The starting design was an antibody Fv directed at a PadR-family transcription regulator from Bacillota. All structures and binding effects described here were computed, and none was measured.

Target: MRKSELLKGSTEMVLLSILKNRDMYGYEIIEELKRISDGYLIFKEGMLYPALKKLEEKELVKSYWRDSLEGPSRKYYYITKNGVRELKEQITEWELFHEIFNKVVHHQK

Starting design: VH: QVQLVQSGAEVKKPGASVKVSCKAFGYTFTKHNIHWVRQAPGQGLEWVGWIVTRNGSTNYAQKFQGRVTMTRDTSISTAYMELSRLRSDDTAVYYCAREGGPYGQLNIWGQGTMVTVSS VL: DIQMTQSPSSVSASVGDRVTIACRASESISNYLNWYQQRPGKAPQLLIYAASKLQSGVPSRFSGSGSGTDFTLTINSLQPEDFATYYCQQSQHGMATFGGGTKLEIK

Predicted complex (target, then binder):
């Protein structure tokens, strides 16, 4: 499975995880994910904003505008309490999935 | 000079509405959000909400949701707060304040508008 | 919703004293904490933003510290003009919440 397909399946978990730490606007999310993943996670705006919109429709994140010293007001996103609960469930399921798949992939005989 | 100048004191009866204005001077109005904060006599500060002056987006404290409307007119650099279905415990000084940076700090405050709600 | 608890609600002190005012958030707000001074009959004025950064024109005897949930405002060498009420304010999630205030009375 290629990187792009893996990323599609984990986009919600990745975005909820980064937003659990603090509120961020879109550019900030892109740069922070790139930074913490040593350049592995490169989100383009065309992938990011539809994903954030979907999370907002599910009430897992919310958004607001805020003033910025460097320029105009920016749209910030933050994880909701429902989002934190959903993230915890997704992480638990991912850890189980990863453990089981490692057993299968590395199965001898 | 950078300042916010508010409309004058209002006396209203219960059930009425009030609209307070806040005119900005000395800075680019659409680069700074405007907050509204009230203070009942002898009480502390209570956040009512804010408006993004650039696009008109609003956030209200839950207590005021459904009774408050914040608007602005960018052509005259003026923000407005309208509070409806007034009751006696809405008696307060209402301040507008400018958001000065990314930490939500309110660095410029209007002089306040006393709104008195009495029978 | 994030609740802000300020203590003490009032304090009496003498000119020259060091005064410390505490503010506690119900959940982590990082350094999104601002402090205001309000003199009687006046609008509030910003003292400190981002927990510890001094607003332009504010005397250096004012300082702020803390992050996460616990914050303090300190006034070193209290002056007569510092008689006022002090408020903390959090600003996470496009909302704001003020503490209940601390009235500083000069003996």
């Amino acid at each position: 499975m290629r990187k792009s397909e893996l990323l599609k399946g984990s986009t919600e978990m990745v975005l909820l995880s980064i937003l659990k730490n603090r509120d961020m606007y879109g550019y900030e999310i892109i740069e922070e994910l790139k930074r913490i993943s040593d350049g592995y996670l490169i989100f383009k705006e065309g992938m990011l904003y539809p994903a954030l919109k979907k999370l907002e429709e599910k009430e897992l994140v919310k958004s607001y505008w805020r003033d910025s010293l460097e320029g105009p007001s920016r749209k910030y996103y933050y994880i909701t309490k429902n989002g934190v609960r959903e993230l915890k469930e997704q992480i638990t399921e991912w850890e189980l999935f990863h453990e089981i798949f490692n057993k299968v992939v590395h199965h001898q005989k | 000079q950078v300042q916010l100048v508010q409309s004058g004191a209002e006396v209203k009866k219960p059930g009425a509405s009030v609209k307070v204005s806040c005119k900005a001077f000395g800075y680019t109005f659409t680069k700074h959000n405007i907050h509204w904060v009230r203070q009942a006599p002898g009480q502390g500060l209570e956040w009512v909400g804010w408006i993004v002056t650039r696009n008109g987006s609003t956030n209200y404290a839950q207590k005021f949701q459904g009774r408050v409307t914040m608007t602005r007119d960018t052509s005259i650099s003026t923000a407005y707060m309208e509070l409806s279905r007034l009751r006696s415990d809405d008696t307060a000084v209402y301040y507008c304040a400018r958001e000065g940076g990314p930490y939500g700090q309110l660095n410029i405050w209007g002089q306040g508008t006393m709104v008195t709600v009495s029978s | 919703d994030i609740q802000m608890t300020q203590s003490p609600s009032s304090v009496s002190a003498s000119v020259g004293d060091r005064v410390t005012i505490a503010c506690r958030a119900s959940e982590s707000i990082s350094n999104y904490l601002n402090w205001y001074q309000q003199r009687p009959g006046k609008a509030p004025q910003l003292l400190i933003y981002a927990a510890s950064k001094l607003q332009s024109g504010v005397p250096s005897r004012f300082s702020g510290s803390g992050s996460g949930t616990d914050f303090t405002l300190t006034i070193n060498s209290l002056q007569p003009e510092d008689f006022a009420t002090y408020y903390c304010q959090q600003s996470q999630h496009g909302m704001a919440t003020f503490g209940g205030g601390t009235k500083l009375e000069i003996k």

Binder residues carry H: or L: for the heavy or light chain, and target residues have no prefix. Numbering is sequential along each chain.

The Fv sat across a target strand and nearby loops. H:Trp50 lay against Tyr64 and Arg66, and H:Val52 against Trp65. H:Glu99 formed a salt bridge with Arg66, while H:His32 hydrogen-bonded to Asp67. In CDR-L3, the L:Ser91 backbone bonded to Arg66, and L:His93 bonded to Asp23 while resting on Tyr78. This design was the first template, meaning the best design so far, against which a step was judged.

## Step 1: H:Glu99His/L:Ser91Ala

Calculations indicated that H:Glu99His/L:Ser91Ala strongly disfavored complex formation. No reliable pose emerged. Histidine removed the negative charge facing Arg66, a likely cost, whereas alanine could in principle have kept the serine's backbone bond. The two effects were not separated.

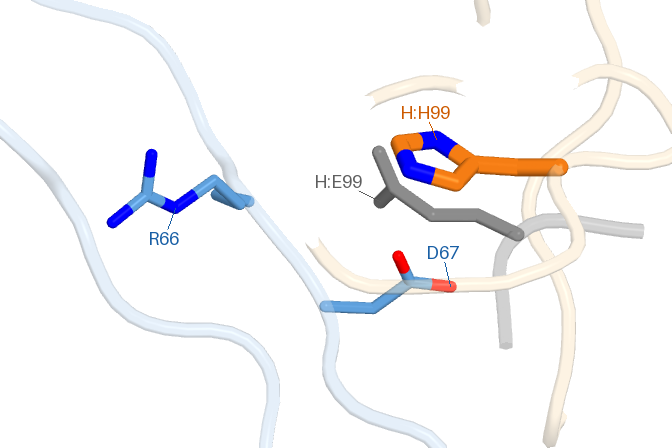
H:Glu99His beside Arg66 and Asp67, with the old side chain gray, the new one orange and target residues blue. Only one of the repeated predictions is pictured each time, with dashes for its possible hydrogen bonds; the text counts only contacts that most of the models share.

## Step 2: L:Ser91Tyr

L:Ser91Tyr yielded a looser predicted binder. Serine had bonded to Arg66 through its backbone, and the variant could not be placed with confidence. An aromatic ring may have been hard to accommodate so close to that arginine.

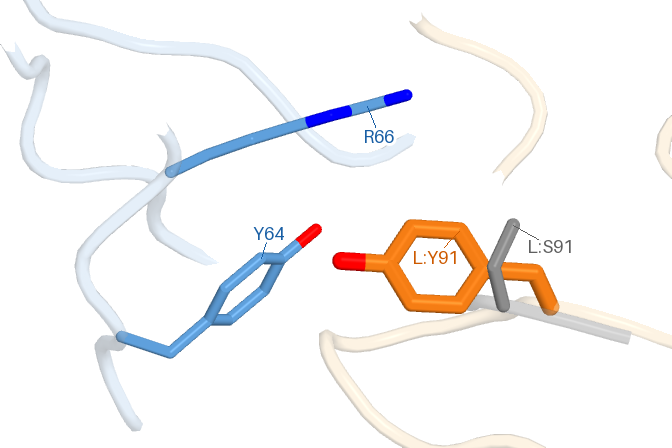
L:Ser91Tyr with Tyr64 and Arg66.

## Step 3: H:Asn55Asp/L:Ser91Leu

After H:Asn55Asp/L:Ser91Leu, the modelled interface was about as stable as before, and the template was kept. Both residues at H:55 only grazed Trp65. Leucine lost the backbone bond to Arg66, and the pose shifted. The H:Glu99 salt bridge and the L:His93 side-chain contacts disappeared, perhaps offset by new hydrogen bonds from L:Tyr32 to Arg22 and from L:Gln92 to the Asp23 backbone.

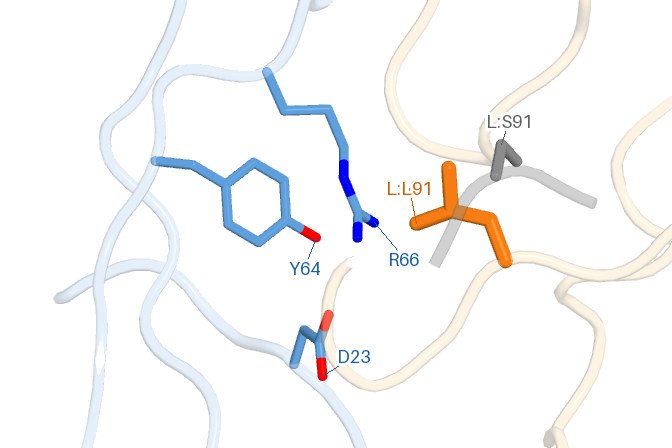
L:Ser91Leu among Asp23, Tyr64 and Arg66.

## Step 4: L:His93Arg

In the L:His93Arg variant, predicted recognition of the target was better, and it became the template. Arginine kept the backbone bond to Asp23 and the packing on Tyr78, while turning the side-chain hydrogen bond to Asp23 into a salt bridge. Its reach and positive charge probably suited this acidic loop residue. L:Gln92 also gained a bond to the Asp23 backbone, and H:Glu99 settled against Arg66.

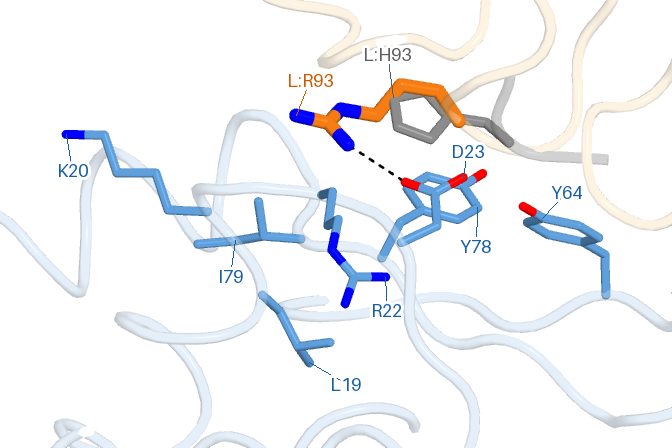
L:His93Arg near Lys20, Asp23, Tyr78 and Ile79.

## Step 5: H:Glu99Asp

The computed consequence of H:Glu99Asp was a large loss in complex formation. Glutamate had both packed against Arg66 and paired with its charge, but the variant had no dependable pose. Aspartate kept the charge while being one methylene shorter, which suggested that reach mattered here.

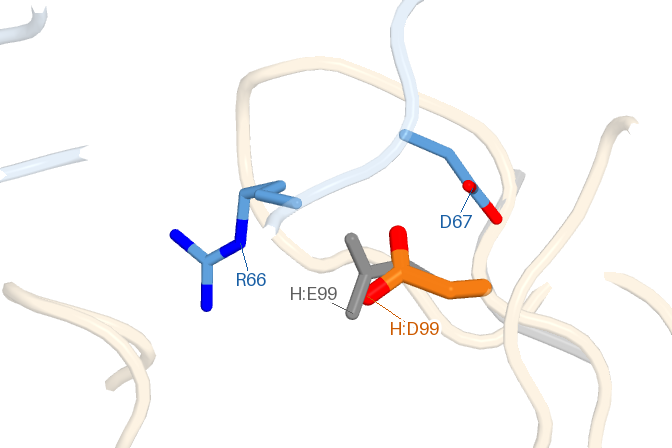
H:Glu99Asp laid onto the template's pose, with Arg66 and Asp67.

## Step 6: H:Lys31Tyr/L:Gln92His

With H:Lys31Tyr/L:Gln92His, predicted binding worsened. Tyrosine packed against Gly71 and Pro72, where lysine had only brushed Asp67. Histidine, however, gave up glutamine's packing on Arg22 and Asp23 and its bond to the Asp23 backbone. H:Asn33 and H:Trp50 also switched partners, and H:Glu99 lost its packing on Arg66. These losses may have outweighed the new contacts, though neither change was tried alone.

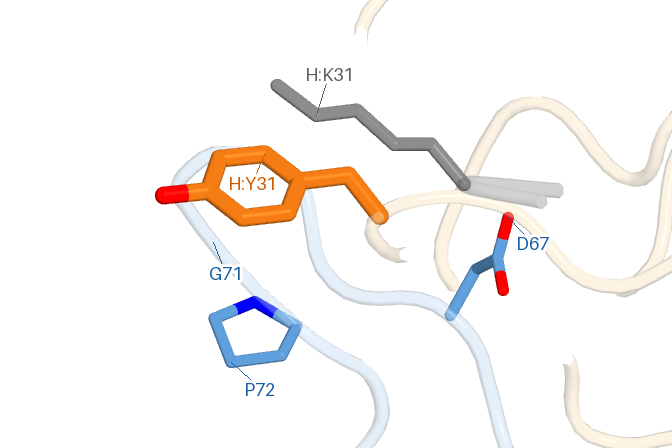
H:Lys31Tyr with Asp67, Gly71 and Pro72.

## Step 7: L:Gly94Gln

Calculations indicated that L:Gly94Gln heavily disfavored the complex. Glycine had sat in light contact with Asp23, Tyr64 and Tyr78, and no credible pose was found with glutamine. There was probably too little room for the side chain, or the loop needed glycine's backbone freedom.

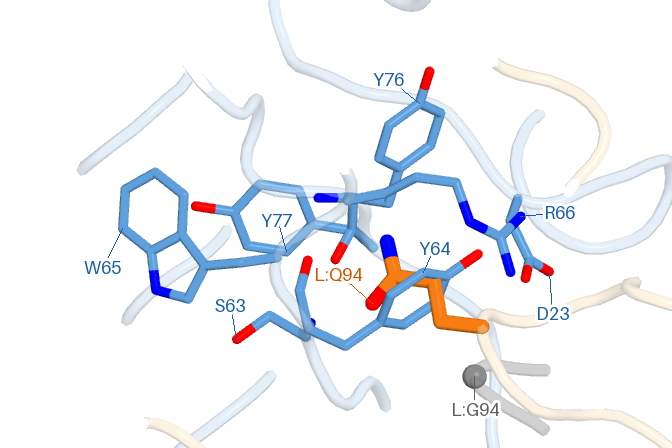
L:Gly94Gln laid onto the template's pose, near Asp23, Tyr64, Trp65 and Tyr76.

## Step 8: L:Gln92Arg

L:Gln92Arg gave a binder expected to hold the target more loosely. Arginine still lay against Arg22, and it exchanged glutamine's packing and hydrogen bond at Asp23 for a salt bridge there and a bond to the Asn21 backbone. These seemingly useful contacts did not explain the decline.

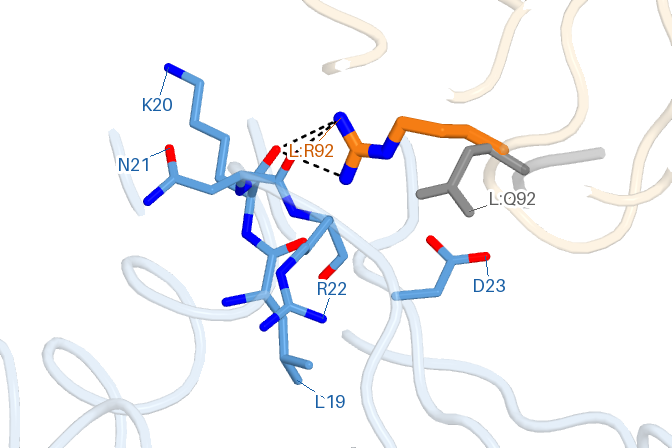
L:Gln92Arg alongside Asn21, Arg22 and Asp23.

## Step 9: H:Gly104Glu/L:Arg93Trp

After H:Gly104Glu/L:Arg93Trp, the interface was predicted to be far less stable. The pose was left uncertain. Tryptophan could not reproduce the salt bridge to Asp23, and glutamate added bulk and charge where glycine had just skimmed Arg66. Either change could have been responsible.

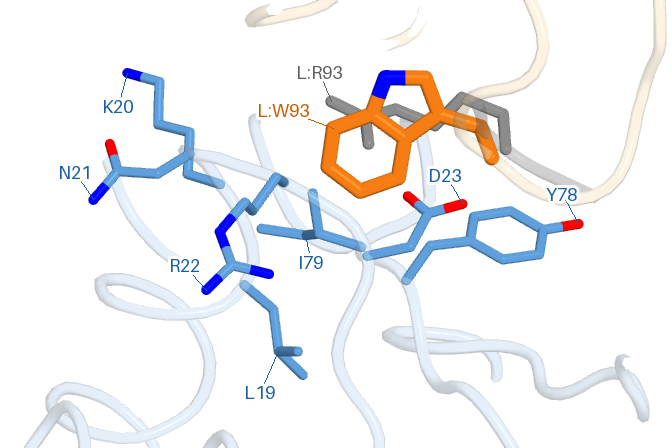
L:Arg93Trp laid onto the template's pose, with Lys20, Asp23, Tyr78 and Ile79.

## Step 10: H:Val52Leu

In the H:Val52Leu variant, modelled recognition was poorer. Both side chains rested on Trp65, so the contacts offered no clear reason. The shorter, beta-branched valine may have fitted the indole ring better.

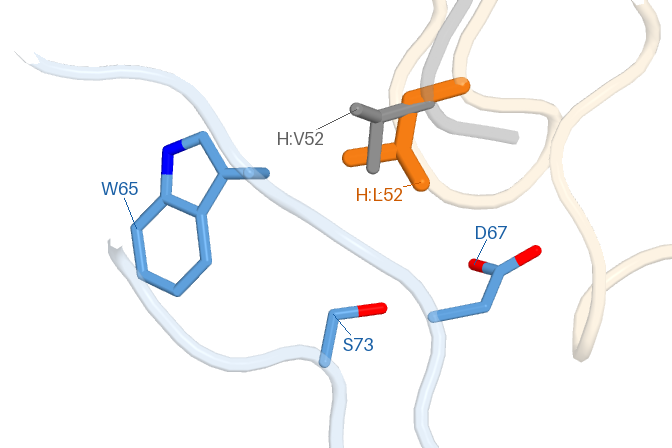
H:Val52Leu with Trp65, Asp67 and Ser73.

## Step 11: H:Lys31Arg/L:Ser30Tyr

The computed consequence of H:Lys31Arg/L:Ser30Tyr was a gain in complex formation, and both changes entered the template. The old residues had scarcely reached the target. H:Arg31 now made a salt bridge with Asp67 and a hydrogen bond to the Gly71 backbone, while L:Tyr30 packed against Arg22. A guanidinium group can serve several acceptors, and an aromatic face suits an arginine, so either or both may have helped.

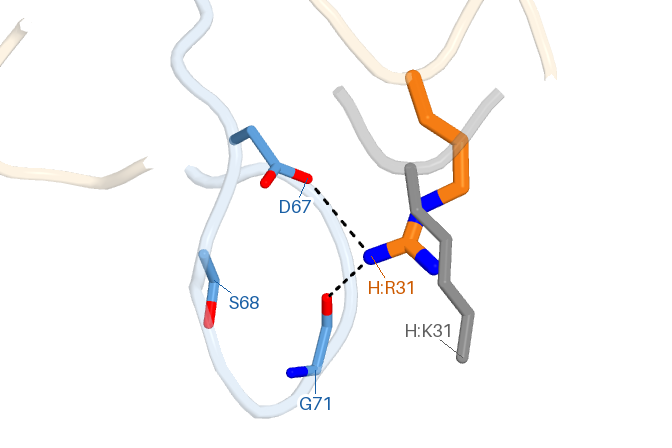
H:Lys31Arg beside Asp67, Ser68 and Gly71.

## Step 12: H:Gly100Tyr

With H:Gly100Tyr, predicted binding improved, and the change was carried forward. Glycine had made only glancing contact with Asp67 and Leu69. Tyrosine packed against Leu69, plausibly covering an exposed hydrophobic side chain. Nearby, H:Arg31 added packing on Asp67, and the H:Gly101 backbone formed a hydrogen bond to the same residue.

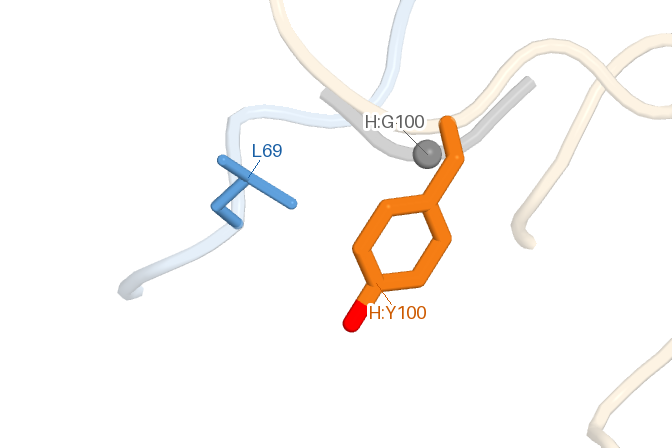
H:Gly100Tyr next to Leu69.

## Step 13: L:Ser91Tyr/L:Arg93Tyr

Calculations indicated that L:Ser91Tyr/L:Arg93Tyr strongly disfavored complex formation. In this template, L:Ser91 touched the target only lightly, and L:Arg93 reached the Lys20 backbone and Ile79, holding Asp23 by its backbone bond without the salt bridge. L:Tyr93 preserved those contacts. L:Tyr91 pressed against Tyr64 and Arg66, while H:Glu99 lost both its salt bridge and its packing with Arg66. Together with step 2, this suggested that the ring at L:91 disturbed that pairing, although a cost from L:Tyr93 remained possible.

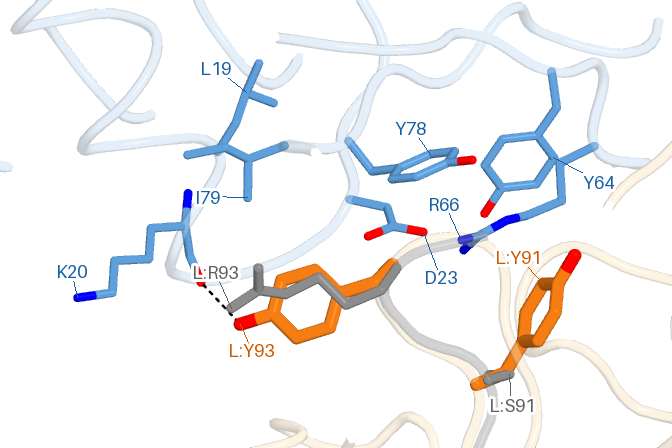
L:Ser91Tyr/L:Arg93Tyr with Lys20, Asp23, Tyr64, Arg66 and Ile79.

## Step 14: L:Ser91Thr

L:Ser91Thr yielded a binder predicted to be roughly equivalent to the template, and serine was retained. Threonine brushed Asp23 and Arg66 as serine had, adding only a faint contact with Tyr64. The extra methyl group seemed to be tolerated without contributing much.

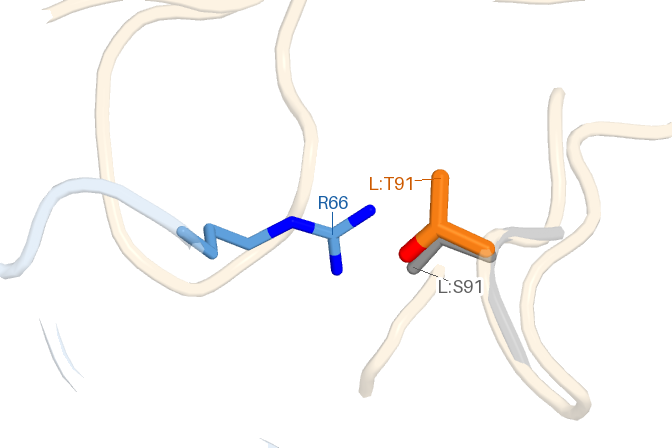
L:Ser91Thr beside Arg66.

## Step 15: H:Arg54Glu/L:Arg93His

After H:Arg54Glu/L:Arg93His, the modelled interface was less stable. Glutamate lost the packing of H:Arg54 on Trp65 and hardly reached Ser73. Histidine kept the backbone bond to Asp23 but traded Lys20 and Ile79 for Tyr78. H:Arg31 also let go of Asp67 and Gly71, although other heavy-chain contacts formed. The result agreed with the preference for arginine in step 4, but the share due to H:Arg54Glu was unknown.

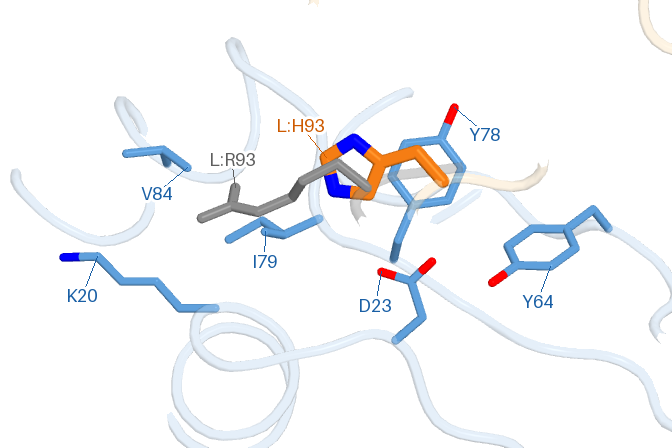
L:Arg93His near Lys20, Asp23, Tyr78 and Ile79.

## The resulting design

The best design was the template from step 12, carrying H:Lys31Arg/H:Gly100Tyr/L:Ser30Tyr/L:His93Arg. It was predicted to bind far better than the starting design, with moderate confidence in the modelled interface.

Final design: VH: QVQLVQSGAEVKKPGASVKVSCKAFGYTFTRHNIHWVRQAPGQGLEWVGWIVTRNGSTNYAQKFQGRVTMTRDTSISTAYMELSRLRSDDTAVYYCAREYGPYGQLNIWGQGTMVTVSS VL: DIQMTQSPSSVSASVGDRVTIACRASESIYNYLNWYQQRPGKAPQLLIYAASKLQSGVPSRFSGSGSGTDFTLTINSLQPEDFATYYCQQSQRGMATFGGGTKLEIK

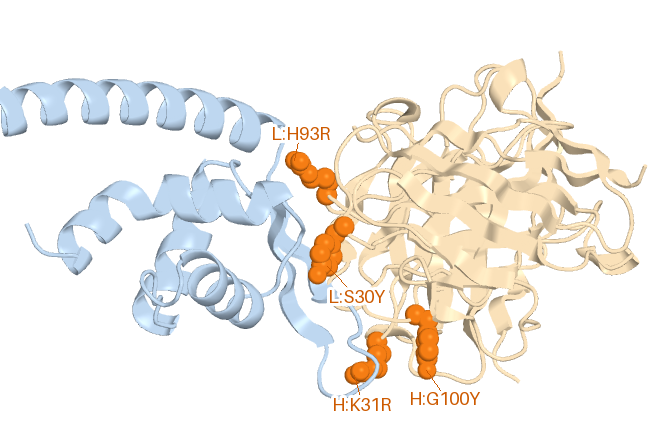
The whole final complex, with the target pale blue, the binder pale orange and side chains that differ from the start as orange spheres.

The predictions favored a binder that held the Tyr64 to Arg66 strand and the loops on either side. At the centre, they favored glutamate at H:99 facing Arg66 and compact valine at H:52 against Trp65, with H:Trp50 and H:Arg54 supplying further packing. On the Asp67 loop, they favored an aromatic ring at H:100 over Leu69. Around Asp23, they preferred glutamine at L:92, arginine at L:93 and glycine at L:94. Arginine at H:31 for Asp67 and tyrosine at L:30 for Arg22 were supported only as a pair.

The predictions argued against shortening the acid at H:99, lengthening H:52, adding bulk at L:94 or placing tyrosine at L:91, where serine or threonine sufficed. An added salt bridge did not guarantee a predicted gain, as L:Gln92Arg showed. The favored changes extended contact at the flanking loops while leaving the pairing with Arg66 in place.